The target was ribonuclease VapC1 from Mycobacterium tuberculosis.

Target sequence: MDECVVDAAAVVDALAGKGASAIVLRGLLKESISNAPHLLDAEVGHALRRAVLSDEISEEQARAALDALPYLIDNRYPHSPRLIEYTWQLRHNVTFYDALYVALATALDVPLLTGDSRLAAAPGLPCEIKLVR

Starting minibinder sequence: MKRDPGLIPTNGNADERTKGNVDVSKLSPEAAIVLNAIMHPVEAYHEYRRKFWGDDDDVDEEDLEALRALRR

All structures and binding outcomes described here were computed, not measured.

Trial 1 made the changes T18N and K51H. Binder loop residue T18 had rested on target Y71 and hydrogen-bonded to D74, while K51, in helix 2, had formed a salt bridge with target E60. The pair was a predicted improvement on the start and became the working design. N18 kept the bonds to target D74 and added one to N75, and H51 hydrogen-bonded to target E60. The amide's extra bond may have helped, though neither change was tested alone.

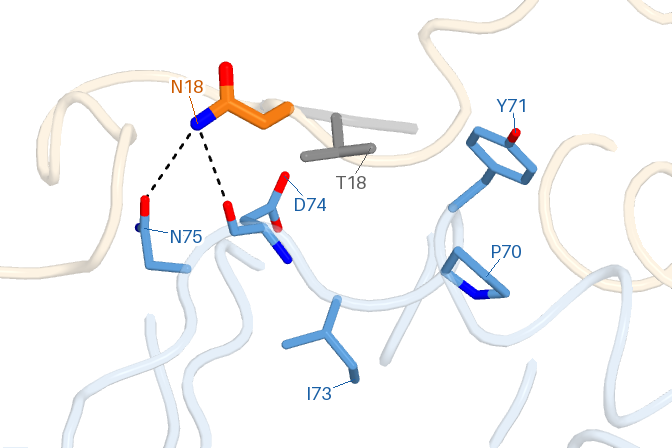
T18N beside target Y71, D74 and N75, with the old side chain gray, the new one orange and target residues blue. Only one of the repeated predictions is pictured each time, with dashes for its possible hydrogen bonds; the text follows the consensus of the predictions, so the two can differ.

Trial 2 introduced K19M and R49L. Binder loop residue K19 had touched target L29, S32 and L72 and paired with D74; R49, in helix 2, had sat near the similarly charged target K18. For this pair, predicted binding was higher, and both changes were carried forward. M19 made a backbone bond with target Y71, binder R17 took over the salt bridge to target D74, and L49 lay against target K18. Relief of charge repulsion plausibly contributed.

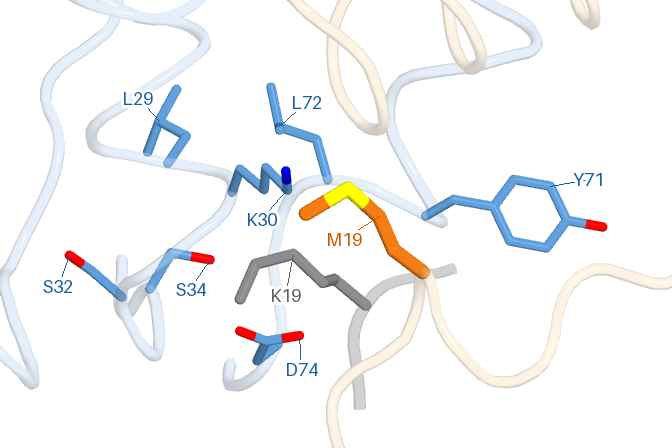
K19M with target L29, S32, Y71, L72 and D74.

Trial 3 combined L35A in helix 1 with F52I in helix 2. L35 had covered target A68 and Y71, and F52 target E60, Q61 and A64. With both installed, the binder was predicted to be far inferior to the working design. It could not be placed reliably on the target, perhaps because both helices lost hydrophobic bulk at once.

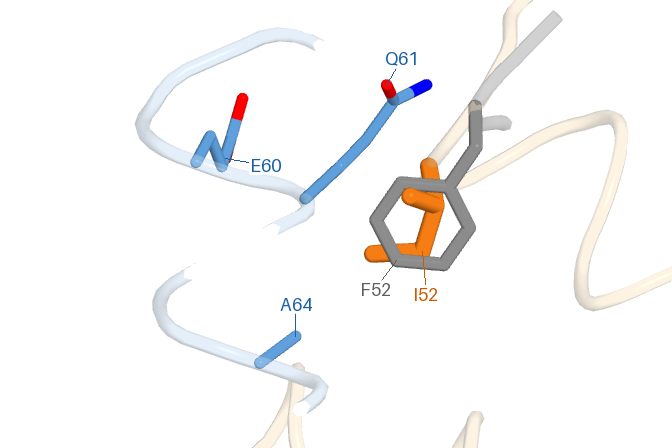
F52I with target E60, Q61 and A64.

Trial 4 tested D4Y and E62K. Binder loop residue D4 had formed a salt bridge with target R82 and hydrogen bonds with Y86 and A107; E62, in helix 3, had grazed target A20. The result was a predicted regression from the working design. Y4 kept its neighbours but lost those bonds, while K62 remained peripheral, so losing the aspartate was the likelier cause.

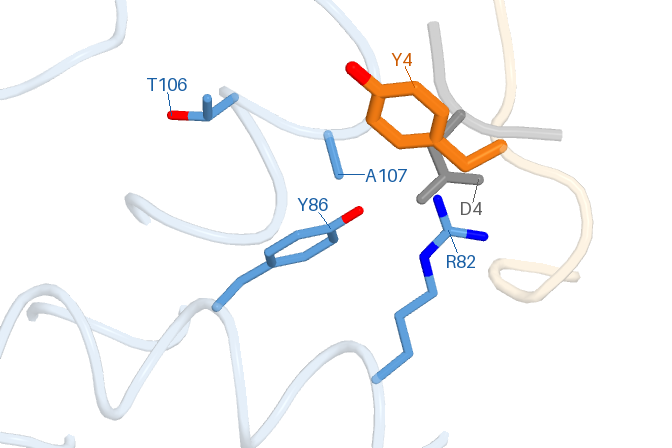
D4Y with target R82, Y86 and A107.

Trial 5 made two loop changes, D15G and G20A. D15 had brushed target I33, and G20 had no lasting contact. For these changes, predicted binding was steady. Neither new residue engaged the target consistently, which probably explained the tolerance.

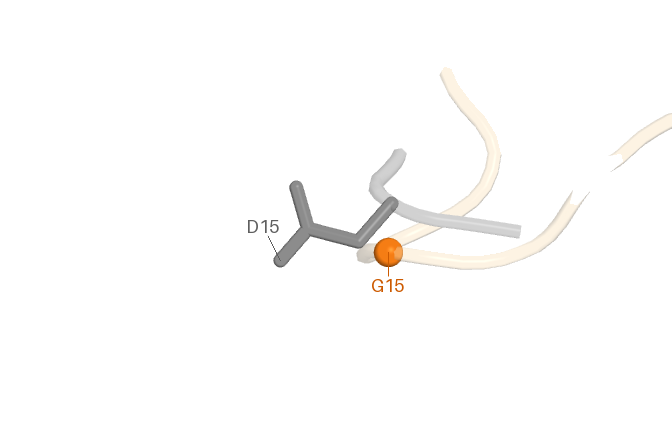
D15G, with no target residue near enough to draw.

Trial 6 paired I8K with G20A. In the binder's loop, I8 had skimmed target Y77 and P78, while G20 had no regular partner. With these installed, the binder was predicted to be equivalent. K8 touched the same residues just as lightly and A20 stayed free, suggesting that neither side chain mattered much.

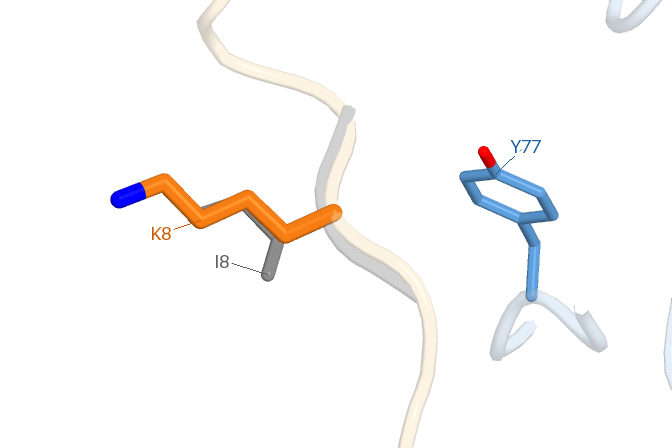
I8K beside target Y77.

Trial 7 combined the loop changes N13K and D15G. N13 had made no stable contact, and D15 only a faint one with target I33. The prediction showed no real difference from the working design. K13 grazed target N75, and G15 target E3, I33 and N75, contacts apparently too slight to matter.

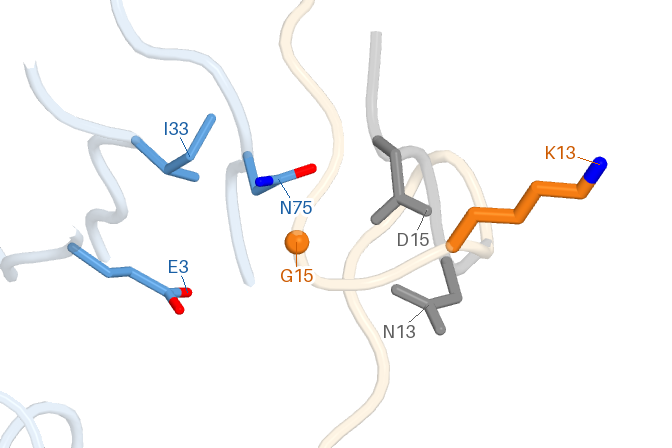
D15G and N13K near target E3, I33 and N75, with the old binder laid onto the new pose.

Trial 8 introduced E16L and M19F in the loop. E16 had just reached target D74, and M19 had bonded to target Y71 through its backbone. For this pair, modelled binding held level. L16 found no partner, while F19 settled against target L29, K30 and L72 and made a backbone bond to D74. Contacts lost by binder R17 and N18 may have offset that gain.

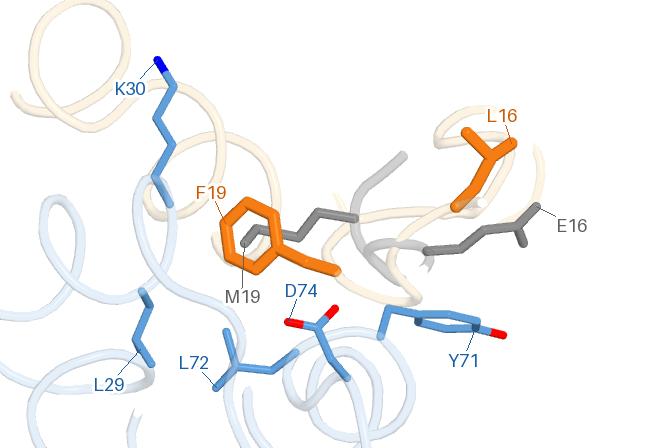
M19F and E16L with target L29, K30, L72 and D74.

Trial 9 tested L7M and L70K. Binder loop residue L7 had nestled among target Y77, R82, L83 and A107; L70, in helix 3, had lain on target I23 and G27. With both installed, the binder was expected to be much weaker. M7 reached additional target residues, Y86, L104 and L108, whereas K70 lost its hold. A charge probably suited the nonpolar patch at target I23 poorly, although M7 could have shared the blame.

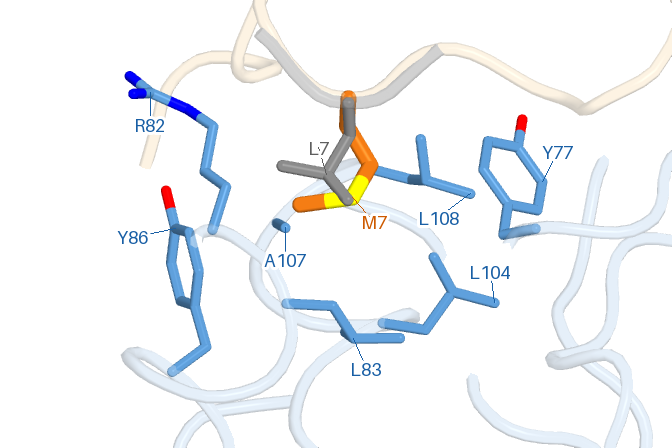
L7M among target Y77, R82, L83, Y86, L104, A107 and L108.

Trial 10 made the changes D23N and Y48S. Binder loop residue D23 had brushed target Y71. Y48, in helix 2, had pressed against target G17 and R26 and hydrogen-bonded to both, as well as to A16 and Q61. This was a large predicted regression from the working design. No dependable bound structure emerged, plausibly because serine was too short to fill the ring's place.

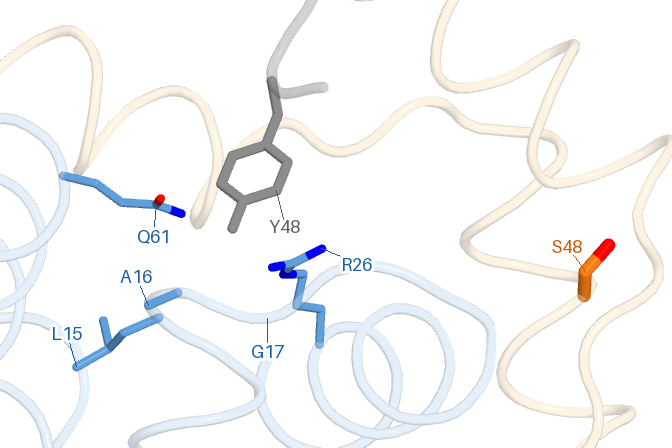
Y48S laid onto the earlier design's pose, with target A16, G17, R26 and Q61.

Trial 11 combined Y48F with D57E. Y48 had made the hydrogen bonds just described, while binder loop residue D57 had no persistent contact. For this combination, predicted binding was about the same. F48 lost the bonds but leaned on target A16 and R26, and E57 gained a salt bridge to target K18. Set beside Y48S, this suggested that the ring mattered more than the hydroxyl, though the new bridge may have masked a cost.

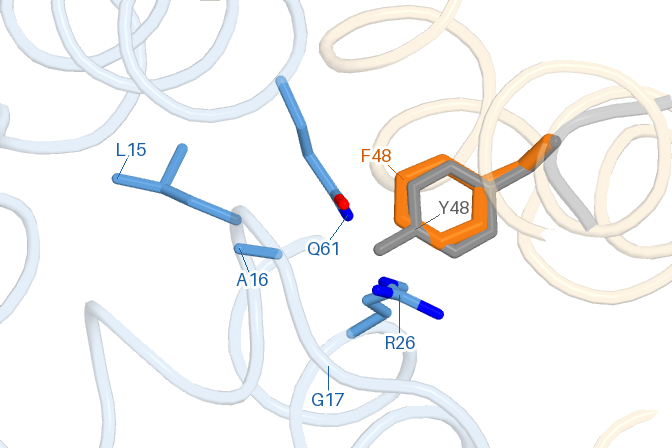
Y48F with target A16, G17, R26 and Q61.

Trial 12 introduced R17P and Y45P. Binder loop residue R17 had bonded to the target backbone at L29, K30 and S32, touched I33 and paired with D74. Y45, in helix 2, had contacted target G19 and I23. With the prolines installed, the binder was predicted to be far poorer. Its placement became uncertain; proline could not supply arginine's bonds and may also have disrupted helix 2.

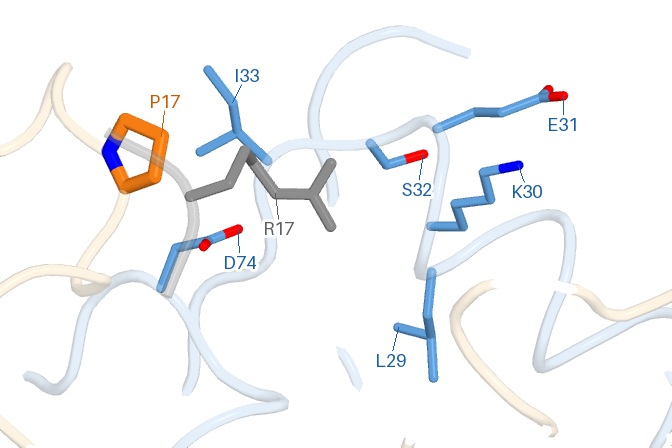
R17P with target L29, K30, S32, I33 and D74.

Trial 13 tested V34K in helix 1 and A66L in helix 3. V34 had sat against target L15, A64 and A68, and A66 against target A20 and I23. The result was a steep predicted decline from the working design. No convincing complex was found, possibly because a charge was forced into one hydrophobic patch and extra bulk into another.

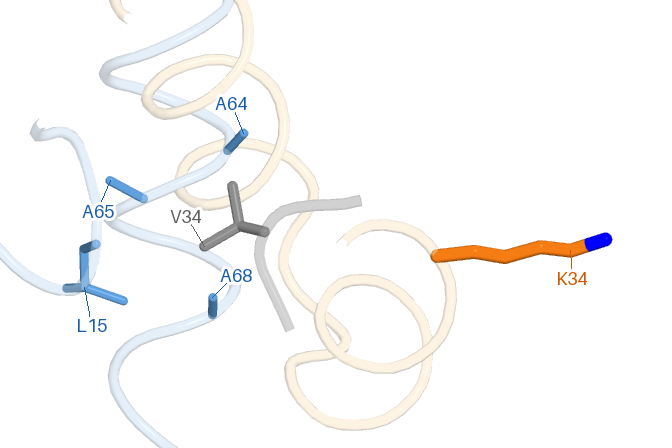
V34K laid onto the earlier design's pose, with target L15, A64 and A68.

Trial 14 made the loop changes L7W and N18E. L7 had touched target Y77, R82, L83 and A107; N18 had rested on target Y71 and bonded to P70, I73 and D74. For these changes, predicted binding was much lower. W7 left target Y77 and met Y86 and L108, binder D4 lost its contacts with target Y86, and E18 only grazed target D74. The indole may have crowded binder D4, while the glutamate may have been repelled by target D74.

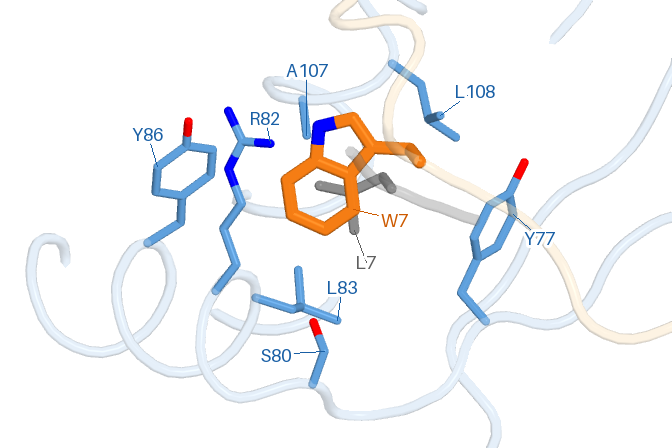
L7W with target Y77, R82, L83, Y86 and L108.

Trial 15 paired Y45W with L70Y. Both old residues had touched target I23, with Y45 also bonding to the backbone of target G19 and L70 meeting target G27. With the larger residues installed, the binder was modelled as far inferior. W45 lay on target K18, G19 and I23 without that bond, and Y70 shifted toward target V24, L28 and K130. The surface around target I23 seemed to accommodate added bulk poorly.

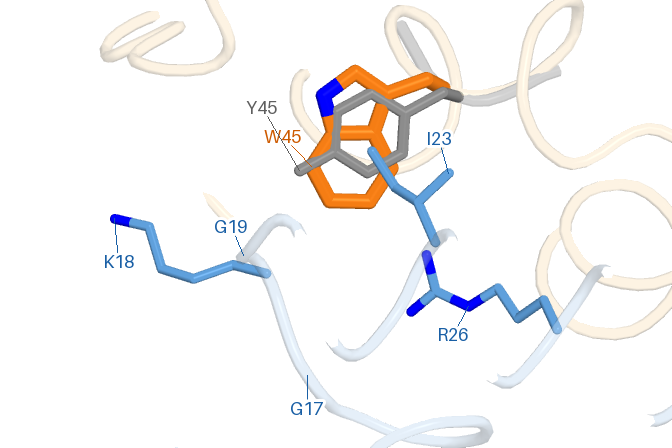
Y45W with target K18, G19 and I23.

Trial 16 combined L49T with A66L. L49 had leaned on target K18, and A66 on target A20 and I23. This was a predicted step back from the working design. Neither new residue kept a consistent contact; threonine was probably too short, and leucine too large for alanine's space. Because a bound structure survived A66L here, V34K was the likelier cause of its loss in trial 13.

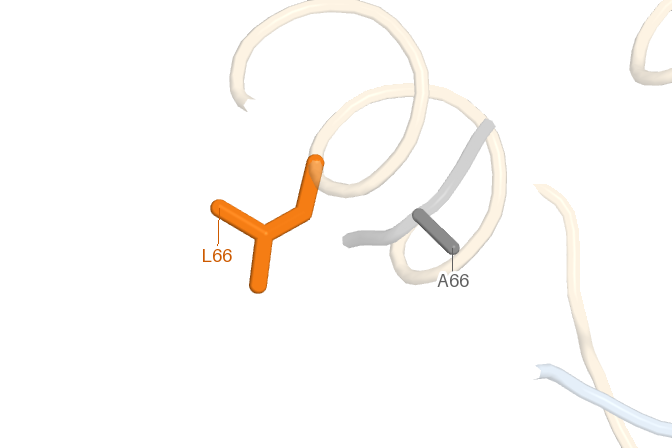
A66L, with the old binder laid onto the new pose and no target residue near enough to draw.

Trial 17 introduced A31N in helix 1 and L67S in helix 3. A31 had lightly touched target A64, D67 and A68, and L67 had rested on target I23. For this pair, computed binding was far lower. N31 met target D67 and S67 still reached target I23, but binder L27 and V34 lost contact with target Y71 and L15, respectively. A displaced helix 1 or thinner hydrophobic cover on target I23 could have been responsible.

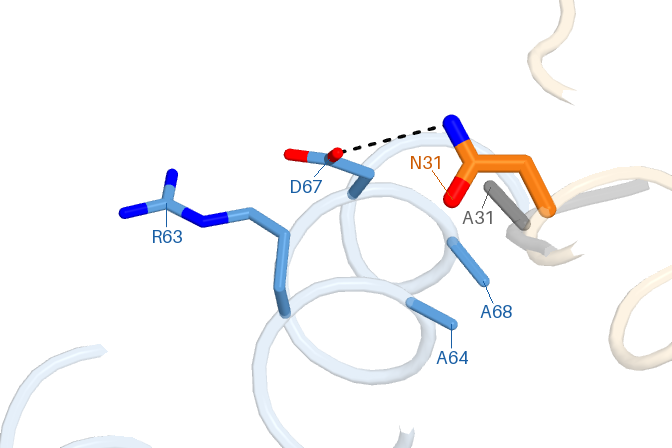
A31N with target A64, D67 and A68.

The best design overall was that of trial 2, carrying T18N, K19M, R49L and K51H. It was predicted to bind better than the start, with a confidently modelled interface.

Final sequence: MKRDPGLIPTNGNADERNMGNVDVSKLSPEAAIVLNAIMHPVEAYHEYLRHFWGDDDDVDEEDLEALRALRR

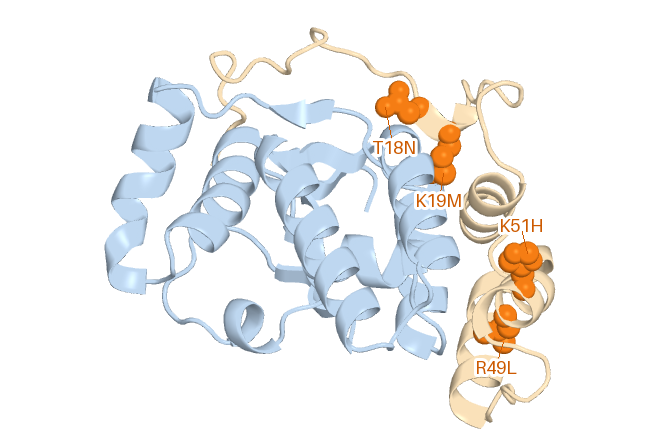
The final complex, with the target pale blue, the binder pale orange and side chains that differ from the start as orange spheres.

The predictions favored closely fitted hydrophobic residues on the binder's helices, although paired changes left each position's role an inference. Binder V34, L35 and F52 covered the target surface around A64, A68 and Y71, while binder Y45, a small A66, L67 and L70 surrounded target I23. Position 48 appeared to need an aromatic ring against target R26, and leucine at 49 suited target K18. In the binder's loop, the favored residues were aspartate at 4 for target R82 and Y86, leucine at 7, and arginine at 17 and asparagine at 18 near target D74. Binder positions 8, 13, 15, 16, 19, 20 and 57 tolerated the changes tried. The predictions argued against charges on the hydrophobic patches, extra bulk around target I23, prolines at contact positions, and shrinking the large side chains that carried the interface.